# Side-chain substitutions in a minibinder for an archaeal DUF385 protein

The target is a DUF385 domain-containing protein from Archaea, possibly a single domain of it: MKISEELFRPILVTKGRKTGKEHSVMLRAVNHNGKIYFSRHRPDGDWFQNAIINSQVKVQYNGTVFTGHAKLVEDEELNKKISELKYPGEERAKEKRVTIEVTLD

The starting design is a helical minibinder of 93 residues: SEREAFERLLDAAVDLQERLPDGNPAVRRLFEFLALYRGKPSDRFRLIRAVVRFVRGEDRERAAARIREAIRASDLPPAVRRDALRALEELAQ

In silico complex, binder last:
Amino acid sequence: MKISEELFRPILVTKGRKTGKEHSVMLRAVNHNGKIYFSRHRPDGDWFQNAIINSQVKVQYNGTVFTGHAKLVEDEELNKKISELKYPGEERAKEKRVTIEVTLD
Amino acid sequence: SEREAFERLLDAAVDLQERLPDGNPAVRRLFEFLALYRGKPSDRFRLIRAVVRFVRGEDRERAAARIREAIRASDLPPAVRRDALRALEELAQ
Repeated sequence: MKISEELFRPILVTKGRKTGKEHSVMLRAVNHNGKIYFSRHRPDGDWFQNAIINSQVKVQYNGTVFTGHAKLVEDEELNKKISELKYPGEERAKEKRVTIEVTLD
Repeated sequence: SEREAFERLLDAAVDLQERLPDGNPAVRRLFEFLALYRGKPSDRFRLIRAVVRFVRGEDRERAAARIREAIRASDLPPAVRRDALRALEELAQ
């Protein structure tokens, strides 16, 4: 089973940094070169910090749960590319974001 | 069309989630309720609209009332509903 959409709105499930409890959030995601990218403007978001600290995440889409591993995107050019793919042709594509990369199991 | 309006609303909701600081975890809990919500498409549309309006400070009292109604009417686990209600009341103050 795989995700074919380049742009989609899955639920990202992360584990809380202190409690280990799962937290769910609906996000806009980019499917690029076989990996899934989630981004936001500020690094202090719960889902972002949770995913960096506990890399085991789930991506829920169209009734299917995919497990995967997250890591911080440190490549500035990739980060910019993801924002461009996320909001093609829009001014908000130029806004600075922090990004995680999810590799599905 | 209705589909286009719904897609624009979903886009607005996720864009808000991407921008918000983590200094108010009640906002996170409210959006988590949205992610878990199971309801008819029309009810989901009204809930998402109410949450977006509430977070933006637009018609907050009416928006809060609609969110509260949706939480109480949902069939999600009692703990999830209690967390969402607490988050809403904290934000409404």

The site combines the target's strand residues Ile11, His23, Ser24, Val25 and Met26, and the adjoining Leu27, with charged residues including Arg9, Arg28, Arg40, Asp46 and Arg92. The binder meets this surface with its first two helices.

All structures and outcomes here are computational predictions, and none comes from an assay. Each step makes substitutions in the best binder so far, called the reference, and is compared with it.

Step 1. Serine goes in place of Ala63, a helix 4 residue with no consistent target contact. The calculation favors the change, and Ser63 enters the reference. The serine makes no lasting contact either, while hydrogen bonds from binder Arg28 to target His23 and from binder Glu32 to the target's Ser24 backbone disappear. The contacts do not explain the gain.

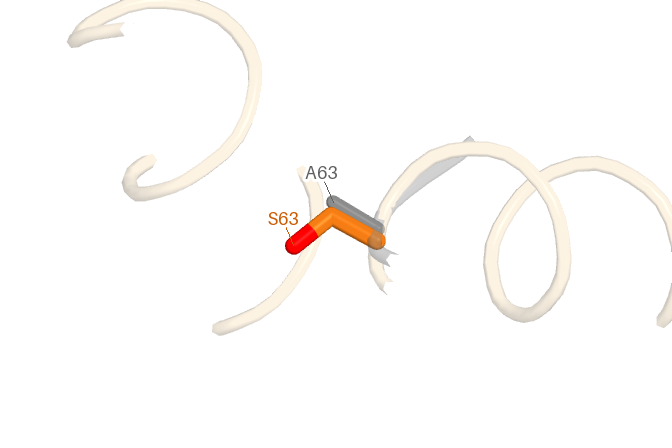
Serine in place of Ala63, with the old side chain gray and the new one orange; target residues, blue in close-ups, are too distant to appear. Only one of the repeated predictions is pictured each time, with dashes for its possible hydrogen bonds; the text follows the consensus of the predictions, so the two can differ.

Step 2. This step puts glutamate in place of Pro21, which rests against target Arg42, and asparagine in place of Glu32, which touches and hydrogen-bonds to target His23. The pair is strongly disfavored and is dropped. No reliable binding arrangement emerges. Glu21 may be repelled by target Asp46, or Asn32 may be too short to reach the histidine, but their effects cannot be separated.

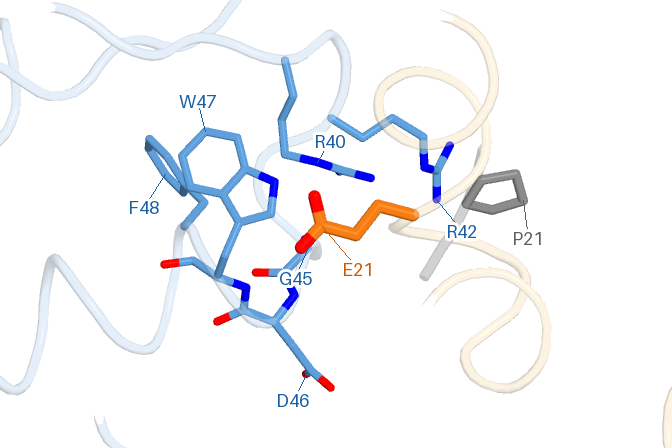
Glutamate in place of Pro21, overlaid on the earlier pose near target Arg40, Arg42 and Asp46.

Step 3. Helix 1 takes arginine in place of Val14 and serine in place of Arg19. The valine sits against target Arg9, Met26, Leu27 and Arg28, while Arg19 touches target His41 and pairs with target Glu95. The calculation heavily disfavors this variant and cannot place it with confidence. A positive charge between target arginines is a plausible cause, though losing the Arg19 salt bridge could also matter.

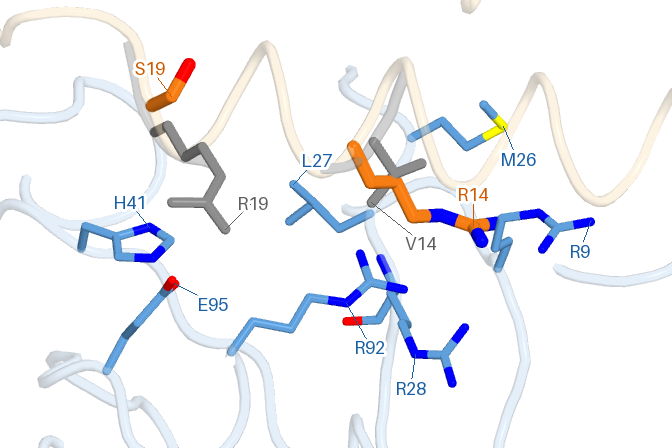
Arginine in place of Val14 and serine in place of Arg19, overlaid on the earlier pose with target Arg9, Met26, Arg28, His41 and Glu95.

Step 4. Isoleucine goes in place of Val14, beside the same target residues, and lysine in place of the binder's Arg28, which lies against target Asp46 and forms a salt bridge with it. The pair is favored, and both are carried forward. Ile14 keeps the valine's partners and Lys28 keeps the bridge. Binder Glu7 and Asp11 gain contacts with target Arg9, although Asp11 releases target Arg92 and binder Glu18 loses contacts with target Arg40 and His41. Isoleucine's extra carbon may fill the patch better, but neither substitution is tested alone.

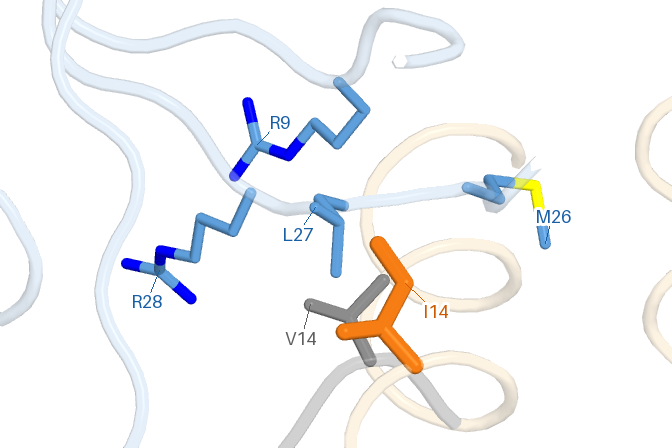
Isoleucine in place of Val14, among target Arg9, Met26, Leu27 and Arg28.

Step 5. The substitutions are tyrosine in place of Asp22, which lies near the like-charged target Asp44, and threonine in place of Leu36, which touches target Ser24. Together they are disfavored by a wide margin. Tyr22 rests on target Gly45, Thr36 has no stable partner, and binder Ala35 leaves target Ile11. Binder Glu18 regains contacts, but poorer nonpolar packing along helix 2 may outweigh them.

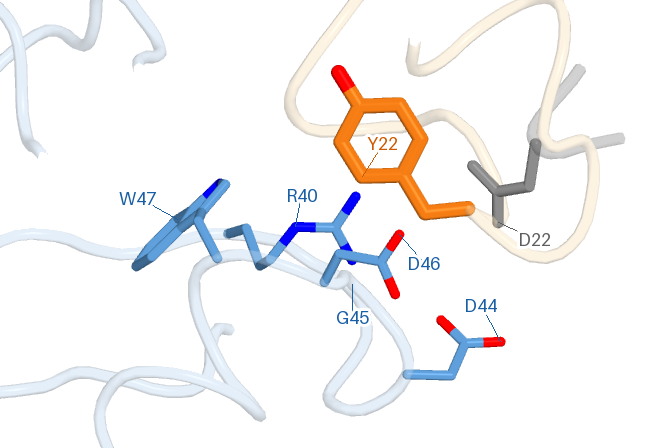
Tyrosine in place of Asp22, near target Arg40, Asp44, Gly45 and Asp46.

Step 6. Helix 3 receives arginine in place of Phe45, which does not steadily touch the target. This is strongly disfavored, and the binder's position becomes uncertain. No direct contact accounts for that. The phenylalanine may support the binder's own fold, a job that a charged side chain would do poorly.

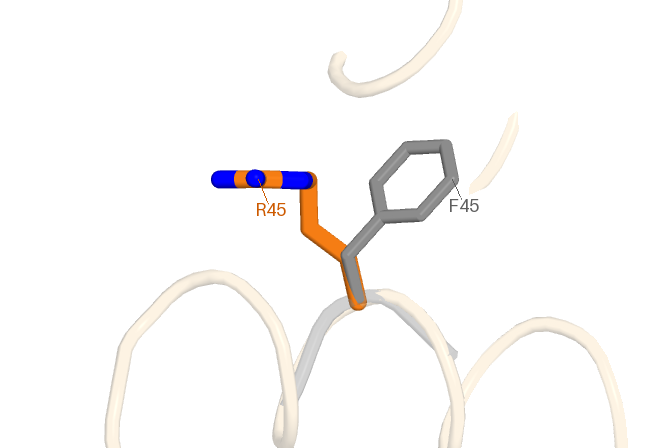
Arginine in place of Phe45, overlaid on the earlier pose, with no target residue close enough to draw.

Step 7. Tryptophan goes in place of Glu7, which lies along target Arg9 and forms a salt bridge with it. The calculation disfavors it sharply. The ring still touches Arg9 but cannot balance its charge, and binder Ile14 and Ala35 lose contact with target Arg28 and Ile11, respectively. Aromatic bulk appears to be a poor exchange for an acid here.

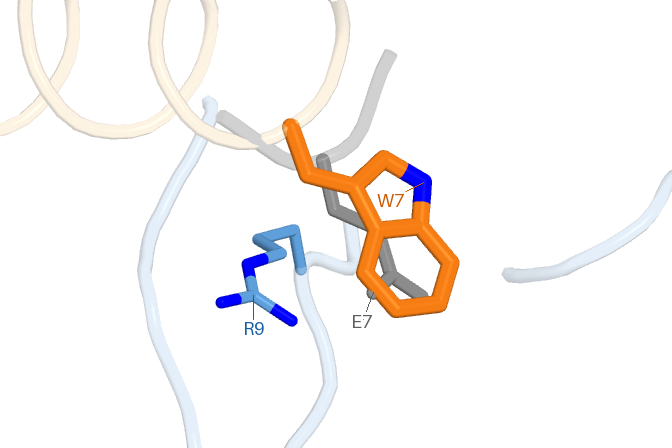
Tryptophan in place of Glu7, beside target Arg9.

Step 8. Helix 5 takes aspartate in place of Ala79, a residue with no regular target partner. The calculation is essentially indifferent, so the reference keeps alanine. Asp79 also stays out of the interface. A salt bridge appears between binder Asp22 and target Arg40, without evident benefit.

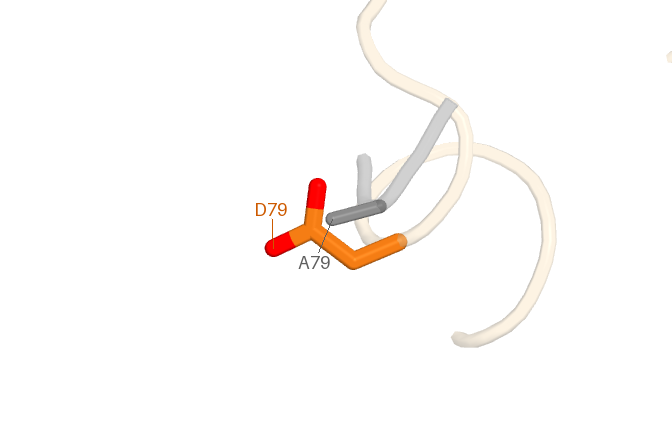
Aspartate in place of Ala79, with no target residue within drawing range.

Step 9. Glutamate goes in place of Gln17, which hydrogen-bonds to the target's Met26 backbone, and arginine in place of Lys28, the partner of target Asp46. The result is about even, and neither is kept. Glu17 touches target Val25, pairs with target Arg40 and hydrogen-bonds to target Trp47. The new arginine holds Asp46 and reaches target His23, while binder Glu7 loses its bridge to target Arg9. That loss, or the cost of stripping water from charged groups, may offset the added contacts.

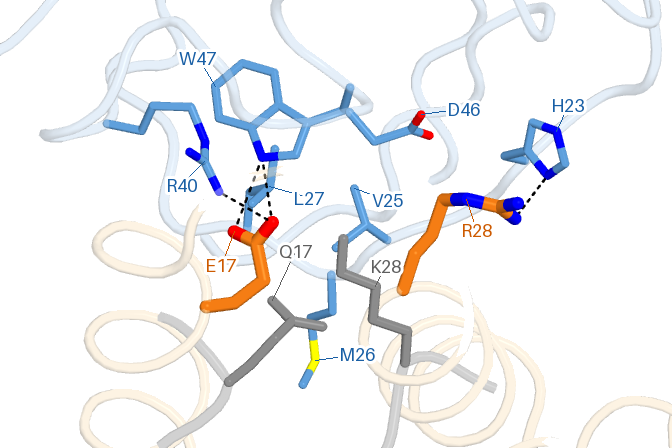
Glutamate in place of Gln17 and arginine in place of Lys28, with target His23, Val25, Met26, Arg40, Asp46 and Trp47.

Step 10. This variant has lysine in place of Gln17 and valine in place of Leu36, residues that contact the target's Met26 backbone and Ser24, respectively. It is heavily disfavored by the calculation, which finds no dependable pose. Since glutamate at position 17 can pair with target Arg40, lysine there may be repelled. The shorter Val36 could also share the blame.

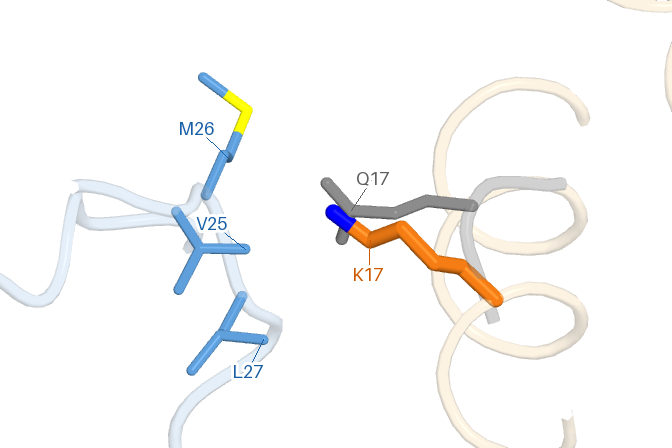
Lysine in place of Gln17, near target Val25, Met26 and Leu27.

Step 11. Threonine goes in place of Glu32, which hydrogen-bonds to target His23 and the target's Ser24 backbone. The calculation strongly disfavors this single change, and the complex is no longer well defined. Threonine is probably too short to reach the strand, and its branching near the backbone suits a helix less well. Asparagine may have had the same problem of reach in step 2.

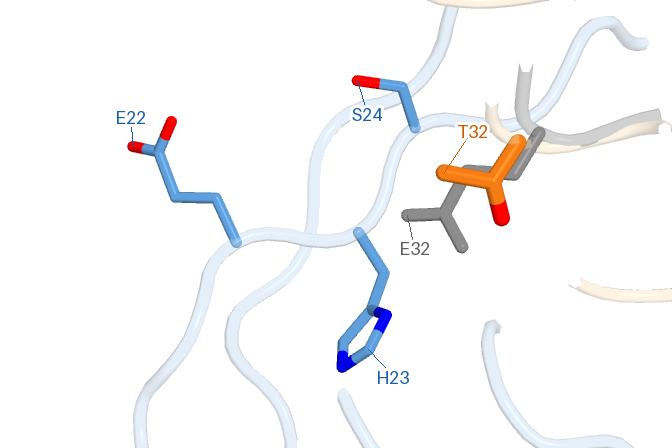
Threonine in place of Glu32, overlaid on the earlier pose beside target Glu22, His23 and Ser24.

Step 12. Glycine in place of Pro21 is combined with aspartate in place of Ala79. Neither old residue has a steady target contact in the reference. The combination is favored, and both substitutions are carried forward. The new residues also lack target partners, and binder Asp22 pairs with target Arg40. Asp79 alone gives that bridge without a gain in step 8, so the glycine seems to matter, by itself or with Asp79. It may let the backbone relax near the end of helix 1.

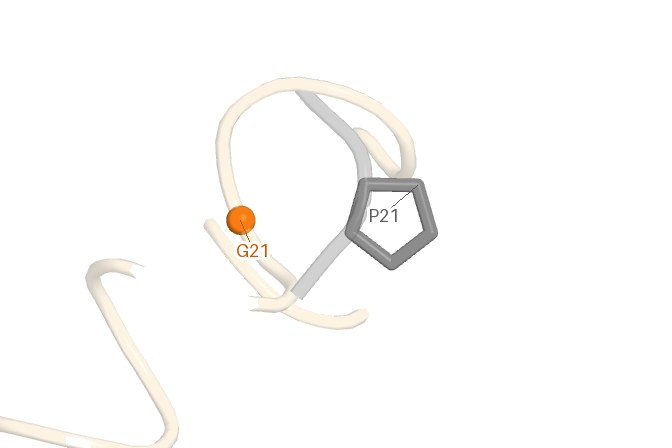
Glycine in place of Pro21, with the old binder overlaid on the new pose and no target residue near enough to show.

Step 13. Leucine goes in place of Ala35, which nestles against target Ile11, Ser24 and Val25, and proline in place of Arg60, which has no stable target contact. The pair is disfavored by a large margin. Leu35 trades Val25 for target Met26, and binder Glu7 loses its bridge to target Arg9. Leucine may crowd the interface, while proline may disturb helix 4.

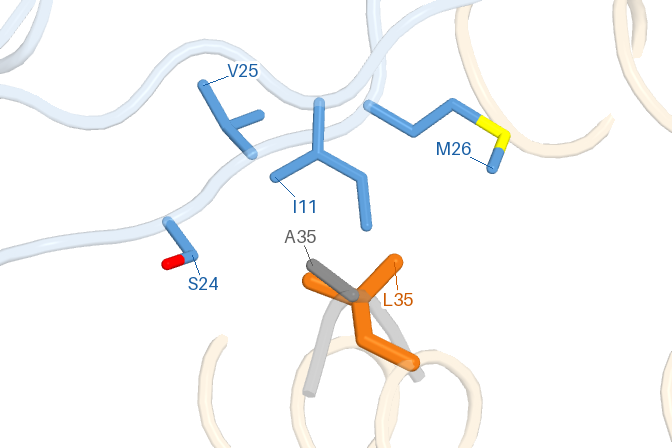
Leucine in place of Ala35, with target Ile11, Ser24, Val25 and Met26.

Step 14. Leucine in place of Ala35 now comes alone, at the same contact with target Ile11, Ser24 and Val25. The calculation disfavors it, though less severely than the preceding pair. Leucine keeps those partners and adds target Met26, but binder Glu32 loses its hydrogen bond to target His23 and binder Lys28 its packing against target Asp46. The larger side chain probably displaces helix 2, and the comparison suggests that Pro60 adds a cost in step 13.

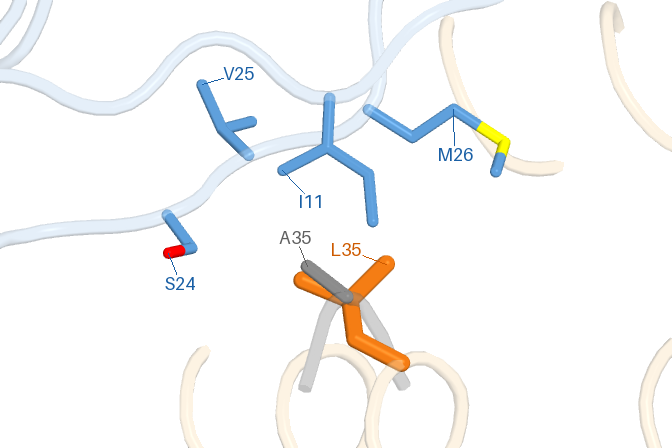
Leucine in place of Ala35, facing target Ile11, Ser24, Val25 and Met26.

Step 15. Valine goes in place of Ile14, which touches target Arg9, Met26, Leu27 and Arg28, and leucine in place of the binder's Val27, which has no consistent target partner. This variant is strongly disfavored. Val14 reaches only the methionine and leucine of that patch, and binder Leu27 gains no contact. Looser packing is a possible cause, but valine reaches the whole patch in an earlier reference, so position 27 may contribute by altering the binder's fold.

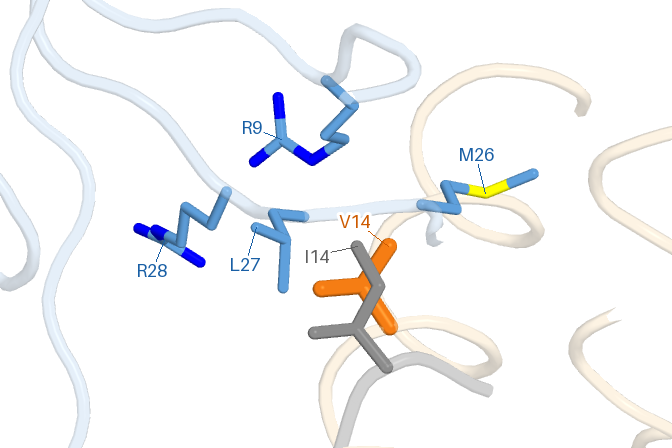
Valine in place of Ile14, with target Arg9, Met26, Leu27 and Arg28.

Step 16. Tryptophan goes in place of Ile14, over the same patch around target Met26 and Leu27. The calculation disfavors it greatly and yields no trustworthy placement. The indole ring is probably too large for the space that isoleucine fills.

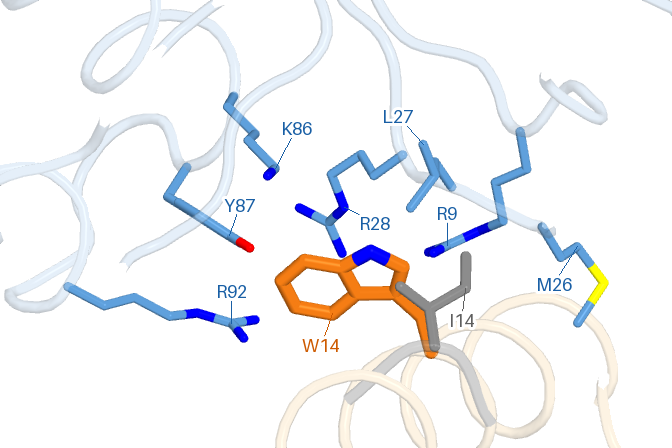
Tryptophan in place of Ile14, with target Arg9, Met26, Leu27, Arg28, Tyr87 and Arg92.

The best design is the reference from step 12, which carries Ile14, Gly21, Lys28, Ser63 and Asp79. The calculation favors it far above the start and models its interface with confidence.

Its sequence is: SEREAFERLLDAAIDLQERLGDGNPAVKRLFEFLALYRGKPSDRFRLIRAVVRFVRGEDRERSAARIREAIRASDLPPDVRRDALRALEELAQ

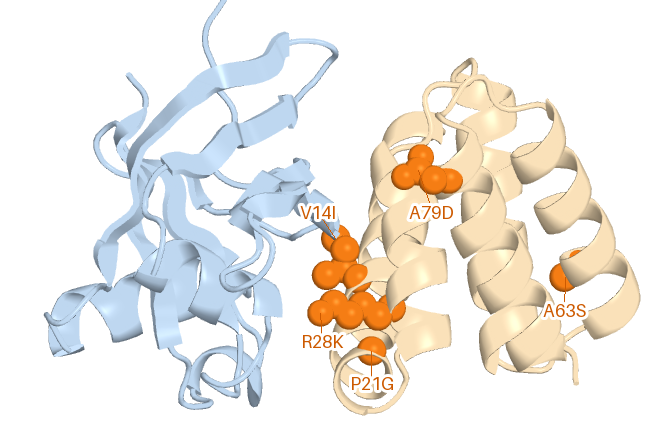
The final complex, with the target pale blue, the binder pale orange and the side chains that differ from the start as orange spheres.

For this target, the predictions favor a medium-sized aliphatic side chain at binder position 14, with isoleucine packed against target Arg9, Met26, Leu27 and Arg28. Around it, the binder's acidic Glu7, Asp11, Asp15, Glu18 and Asp22 meet the target's Arg9, Arg28, Arg40 and Arg92. Binder Gln17 hydrogen-bonds to the target backbone, and glutamate is tolerated there alongside arginine at binder position 28.

On helix 2, they favor a positive charge at 28 for target Asp46, glutamate at 32 for target His23 and Ser24, and a small alanine at 35 against target Ile11 and Val25. Binder Leu36 seems worth keeping, although it is never changed alone. Away from the interface, they favor retaining Phe45 and adopting Ser63 and the Gly21–Asp79 combination.

The predictions argue against bulky replacements at binder positions 7, 14 and 35, a shortened side chain at 32 and, less certainly, positive charge at 14 or 17. Added contacts alone do not ensure better predicted binding, so each should be weighed against those it disturbs.